Q: The target is an HTH arsR-type domain-containing protein from Methanocorpusculaceae.

Target sequence: MTEQIFKALGDATRLRIVALLMQRELCVCEVMDCLDLSQPNASRHLTILKNAGVLSGRKQAQWAYYKISETFPEELYQYLSKTAPEIPGYAAAIERLHNSTAAEKCGCTHEEKKS

Starting antibody Fv, numbered sequentially along each chain: VH: EVQLVESGGGLVQPGGSLRLSCAASGFTSSTSESHWVRQAPGKGLEWVASINRGSGSTYYADSVKGRFTISADTSKNTAYLQMNSLRAEDTAVYYCARGDVINPFLMHYWGQGTLVTVSS VL: DIQMTQSPSSLSASVGDRVTITCRASQSISYTLAWYQQKPGKAPKLLIYSSSLLQSGVPSRFSGSRSGTDFTLTISSLQPEDFATYYCQQTNSSPRTFGQGTKVEIK

A: All structures and binding outcomes here are predictions, with no affinity measurements behind them.

Q: How does the first candidate, VH S57T/P104I, fare?

A: It ranks higher and becomes the parent sequence. In CDR-H3, Pro104 packs against target Ile94, whereas Ile104 packs against target Leu97 and His98 and makes a backbone hydrogen bond to Gln23. Replacing proline frees a backbone NH, which may help. In CDR-H2, Thr57 loses serine's hydrogen bond to target Glu104. The two substitutions arrive together, so neither can take the credit alone.

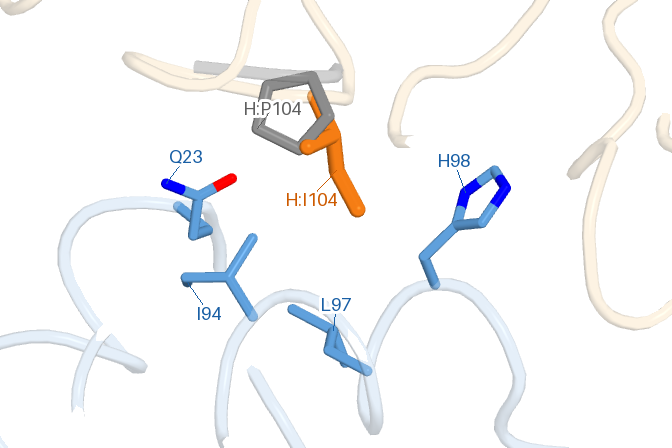
VH P104I near target Gln23, Ile94, Leu97 and His98, with the old side chain gray, the new one orange and target residues blue. Only one of the repeated predictions is pictured each time, with dashes for its possible hydrogen bonds; the text counts only contacts that most of the models share.

Q: What does VL S93R do in CDR-L3?

A: It is computed to be favorable and is carried forward. Serine rests against target Glu112, while arginine packs against target Glu25 and Arg58 and forms a salt bridge with Glu25. That pairing plausibly outweighs the nearby positive charges of target Arg58 and Lys67. VH Thr57 also gains a hydrogen bond to target Glu104.

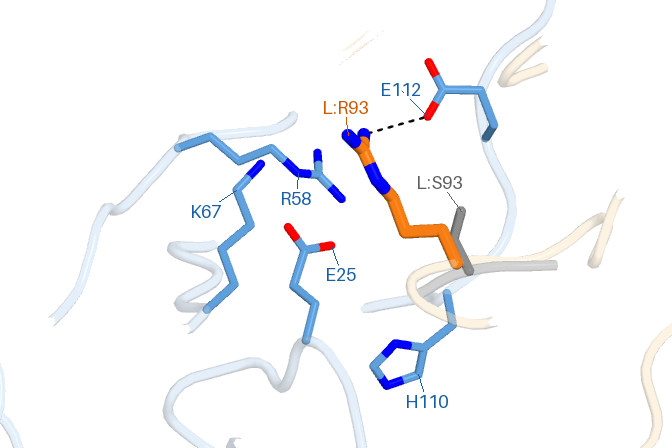
VL S93R with target Glu25, Arg58, Lys67 and Glu112.

Q: And VL Y31W, in CDR-L1?

A: The ranking is about the same, so tyrosine stays. Both rings pack against target Ile68, Glu74 and Tyr77. Tryptophan trades tyrosine's hydrogen bonds to the backbone of target Phe72 and Glu74 for one to the Ser69 backbone. The site seems to accept either aromatic with a hydrogen-bond donor.

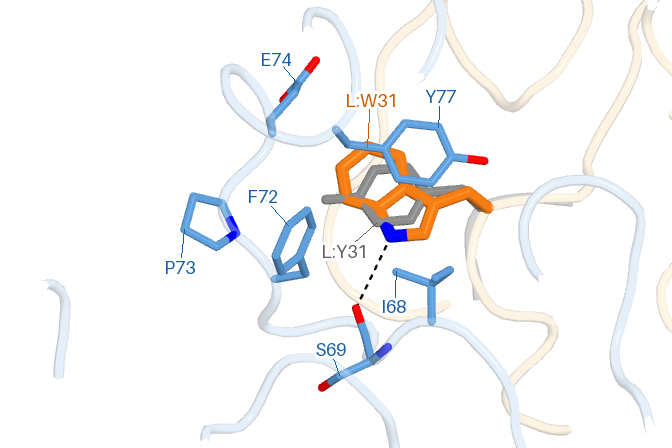
VL Y31W among target Ile68, Ser69, Phe72, Glu74 and Tyr77.

Q: What about VH T31E with VL S30R?

A: This candidate ranks far lower and is dropped. In the parent sequence, VH Thr31 in CDR-H1 lies against target Ile94 and His98, and VL Ser30 touches target Lys67 and hydrogen-bonds to the Ile68 backbone. The new complex cannot be modelled with confidence. Long, charged side chains may fit these close contacts poorly, but either substitution could be responsible.

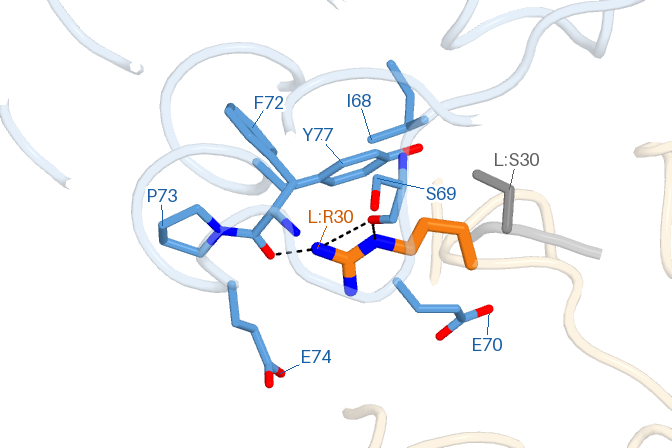
VL S30R with target Ile68, Ser69, Glu70 and Tyr77.

Q: How does VH S32G/I104W compare?

A: It is computed to be strongly unfavorable. Gly32 keeps serine's backbone hydrogen bond to target His98. Trp104 still packs against target Leu97 and His98 but loses the backbone bond to Gln23. VH Ser30, Gly54 and Asn103 also lose hydrogen bonds. The bulky ring may displace the loops, or glycine may loosen CDR-H1, and the parent sequence stands.

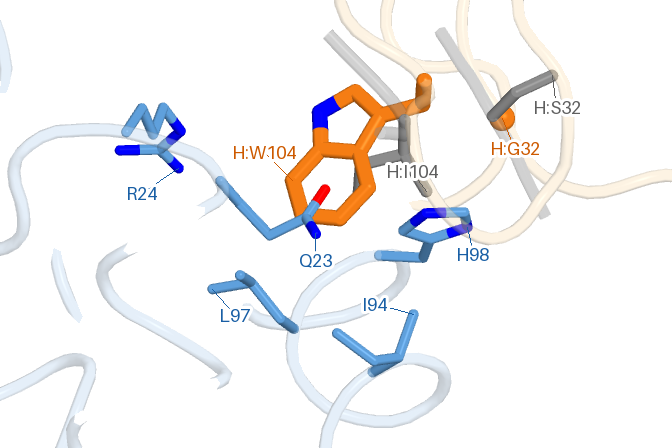
VH S32G/I104W with target Gln23, Leu97 and His98.

Q: What happens with VH I104F plus VL N92L?

A: The pair ranks lower and is set aside. VH Phe104 adds packing against target Ile94 but, like tryptophan, loses the backbone bond to Gln23, hinting that aromatics sit awkwardly here. In CDR-L3, Leu92 keeps a hydrogen bond to the target Glu25 backbone but lays a hydrophobic side chain against charged Glu25 and Lys67. Either could contribute.

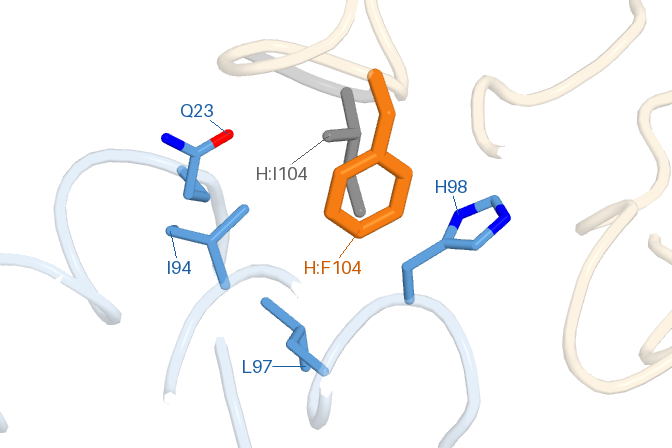
VH I104F with target Gln23, Ile94, Leu97 and His98.

Q: And VH Y59Q together with VL S94T?

A: The result is essentially neutral, and neither is kept. At VH 59, both residues only graze target Arg24, His110 and Glu111. VL Thr94 repeats serine's backbone bond to target His110 and its packing against Glu111, so the interface hardly changes.

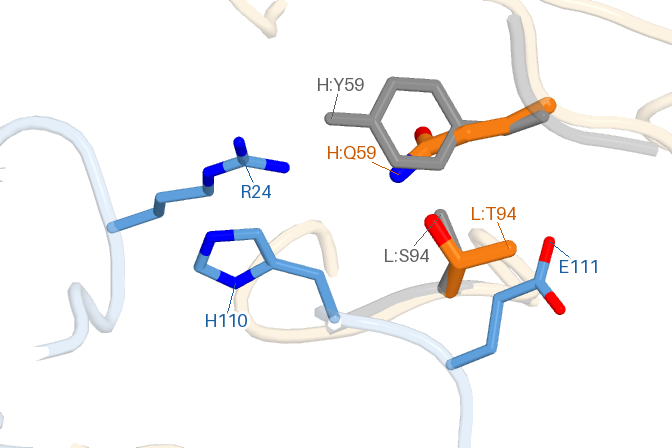
VH Y59Q and VL S94T near target Arg24, His110 and Glu111.

Q: Where does VH T31V with VL T32N land?

A: It ranks higher and is the new parent sequence. VH Val31 swaps threonine's hydroxyl for a methyl and still packs against target His98, though less against Ile94 in this model. VL Asn32, like threonine, only brushes target Met22, Gln23 and Arg24, and now also Glu25. Valine may suit this partly nonpolar patch, but the contacts do not explain the gain or assign it to either substitution.

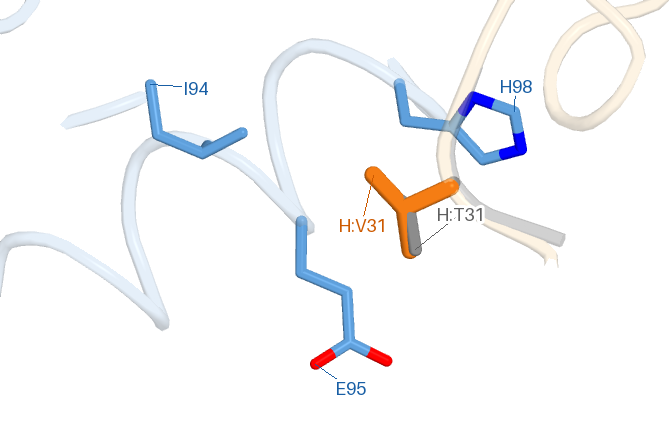
VH T31V beside target Ile94, Glu95 and His98.

Q: What is the effect of VL R96Y?

A: The substitution is computed to be favorable and joins the parent sequence. Arg96, in CDR-L3, sits near target Arg24, positive against positive, whereas tyrosine hydrogen-bonds to it. Relieving that repulsion is the likely benefit, even though VH Lys65 and VL Ser94 lose bonds to target residues 110 to 112.

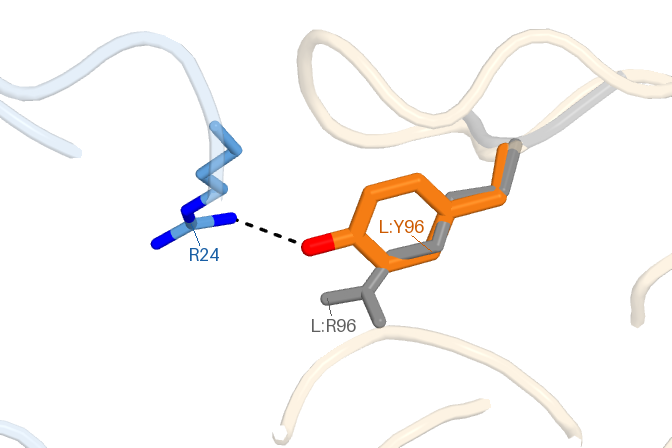
VL R96Y next to target Arg24.

Q: Does VL S52A, in CDR-L2, change anything?

A: The ranking barely moves, and serine is retained. Its hydroxyl hydrogen-bonds to target Glu74 and Gln78, which alanine cannot do. Those bonds appear dispensable, perhaps because water serves these polar side chains about as well.

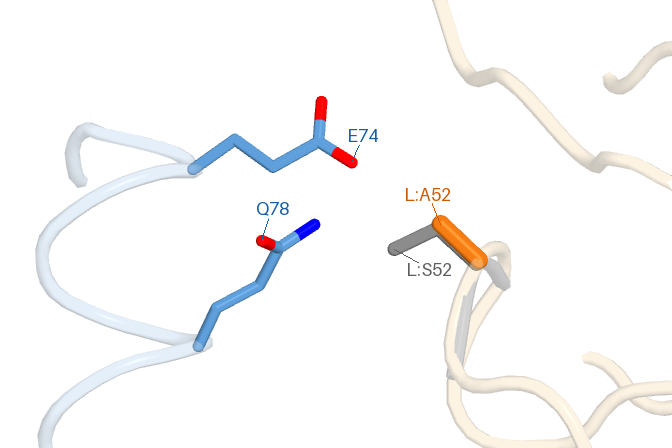
VL S52A with target Glu74 and Gln78.

Q: How about VH Y59H?

A: It ranks level with the parent sequence and is not adopted. Tyrosine now packs against target Glu111, while the smaller histidine just skims His110. Together with the glutamine candidate, this suggests that little depends on this CDR-H2 side chain.

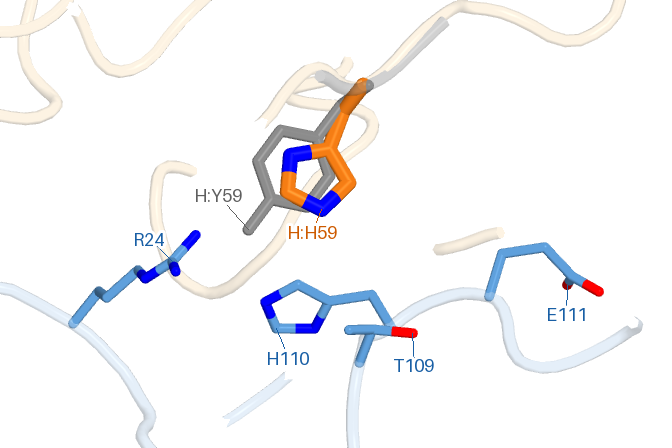
VH Y59H near target His110 and Glu111.

Q: And VH R53D/G54A, in the same loop?

A: There is no clear difference, so the parent sequence holds. Residue 53 hardly reaches target His98 with either charge. Ala54 replaces glycine's backbone bond to target His98 with packing against His98 and Asn99, while VH Ser55 loses contacts with both. These gains and losses may cancel.

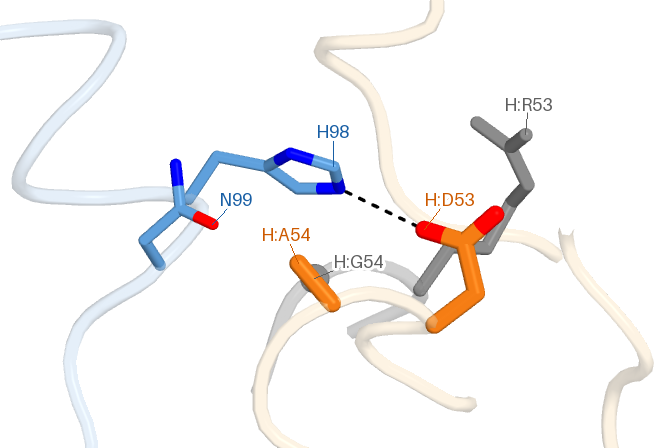
VH R53D/G54A beside target His98 and Asn99.

Q: What comes of VH S30N with VL S50K?

A: This candidate ranks about the same and is left behind. VH Asn30 makes a backbone bond to target His98, which serine scarcely touches. VL Lys50 keeps serine's packing against target Tyr77 but not its hydrogen bond, and VH Asn103 loses its hold on target Gln23. It looks like an even exchange.

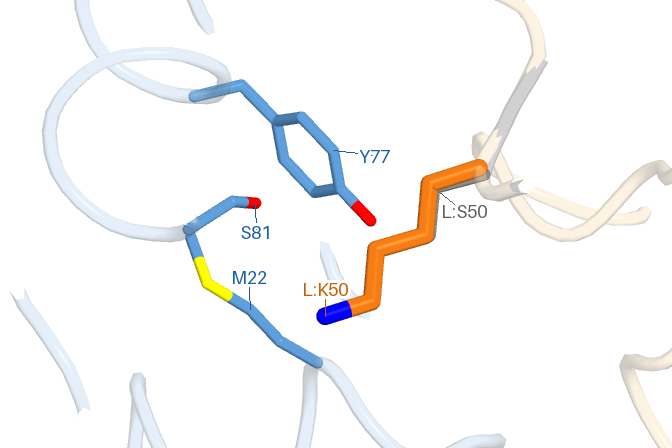
VL S50K with target Met22, Tyr77 and Ser81.

Q: What does VL S28N bring?

A: It is computed to be neutral, and serine remains. Asparagine preserves the hydrogen bond to target Glu70, packs against Lys67 and Glu70, and adds a backbone bond to Lys67. Extra contacts with such flexible, charged side chains may be worth little.

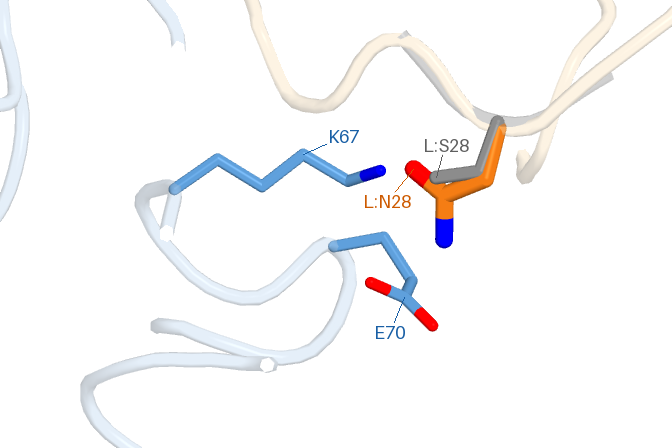
VL S28N with target Lys67 and Glu70.

Q: How does VL N92K fare?

A: It ranks far lower and is discarded. Asn92 makes a backbone-to-backbone hydrogen bond with target Glu25. Lysine loses it and forms a salt bridge with Glu25 instead, while bringing positive charge near target Arg58 and Lys67. With VL Arg93 next door, repulsion may compound the loss of the backbone bond.

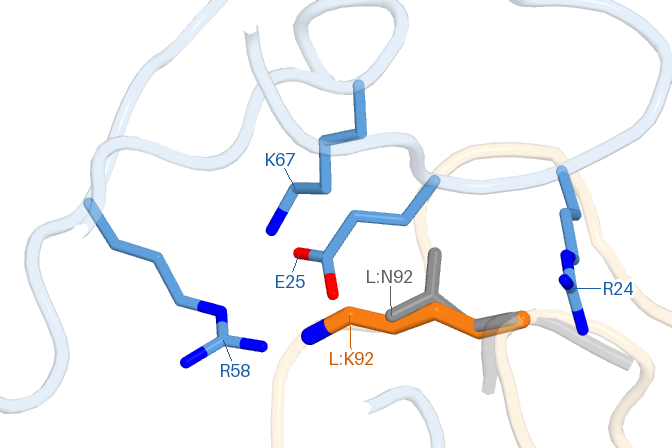
VL N92K among target Arg24, Glu25, Arg58 and Lys67.

Q: And the opposite charge, VL N92D?

A: Aspartate is computed to be unfavorable, so asparagine stays. It forms a salt bridge with target Lys67, but sits close to negative Glu25 and loses the backbone bond. Between oppositely charged target residues, either charge apparently meets a repelling neighbor.

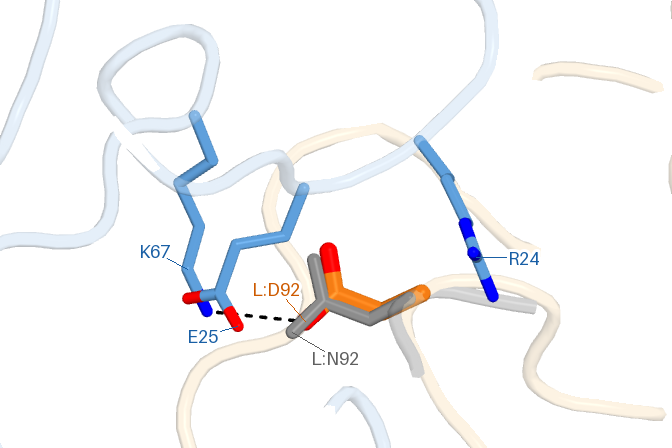
VL N92D with target Arg24, Glu25 and Lys67.

Q: What about VL N92H?

A: Histidine ranks lower and is not kept. It packs against target Glu25 and Lys67 but lacks the backbone bond, and VL Arg93 loses its packing against target Arg58. Charge alone is therefore unlikely to explain this position, where asparagine's compact, neutral, polar side chain seems to fit best.

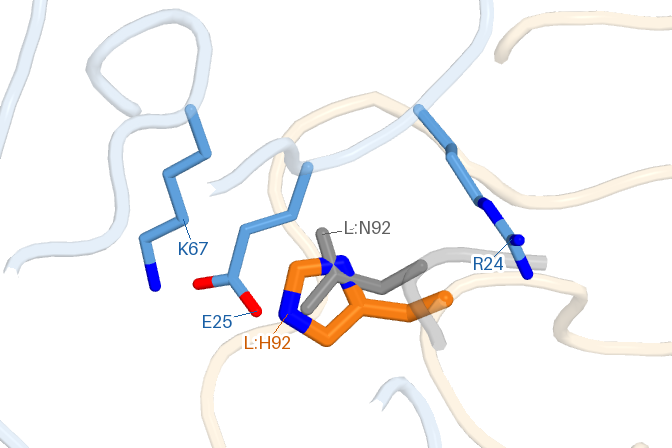
VL N92H with target Arg24, Glu25 and Lys67.

Q: Which design is best overall?

A: The one carrying VH T31V/S57T/P104I and VL T32N/S93R/R96Y. It ranks far higher than the starting antibody, and its interface is predicted with confidence.

Final sequence: VH: EVQLVESGGGLVQPGGSLRLSCAASGFTSSVSESHWVRQAPGKGLEWVASINRGSGTTYYADSVKGRFTISADTSKNTAYLQMNSLRAEDTAVYYCARGDVINIFLMHYWGQGTLVTVSS VL: DIQMTQSPSSLSASVGDRVTITCRASQSISYNLAWYQQKPGKAPKLLIYSSSLLQSGVPSRFSGSRSGTDFTLTISSLQPEDFATYYCQQTNRSPYTFGQGTKVEIK

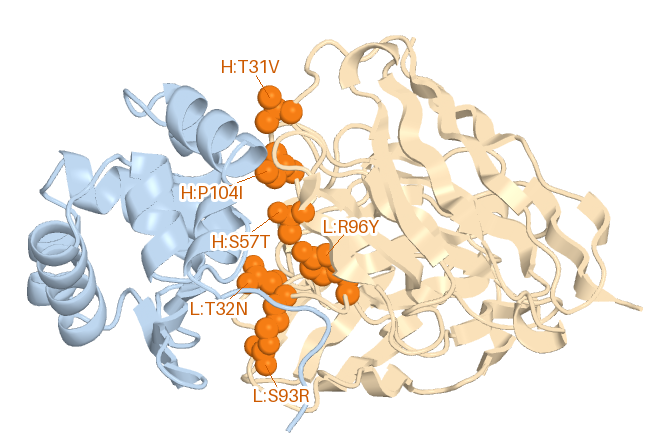
The final complex, with the target pale blue, the binder pale orange and side chains that differ from the start as orange spheres.

Q: What does this target want from a binder?

A: The predictions favor aliphatic side chains at VH 31 and 104, valine and isoleucine here, against the target's Ile94, Leu97 and His98 patch, although both arrive with partner substitutions. Around them, CDR-H2 hydrogen-bonds to target His98, CDR-H3 bonds to Gln23, and VH Phe105 packs against Gln23, Arg24 and Leu97. At VL 31, tyrosine or tryptophan can cover target Ile68, Glu74 and Tyr77.

The clearest preferences lie in CDR-L3: arginine at VL 93 for target Glu25, tyrosine rather than arginine at VL 96 facing target Arg24, and asparagine at VL 92. VH 59 and VL 28 and 52 tolerate the changes tried, with no predicted gain.

The predictions argue against charged or bulkier residues at VL 92. On the weaker evidence of paired substitutions, they also argue against aromatics at VH 104 and against combining VH Glu31 with VL Arg30.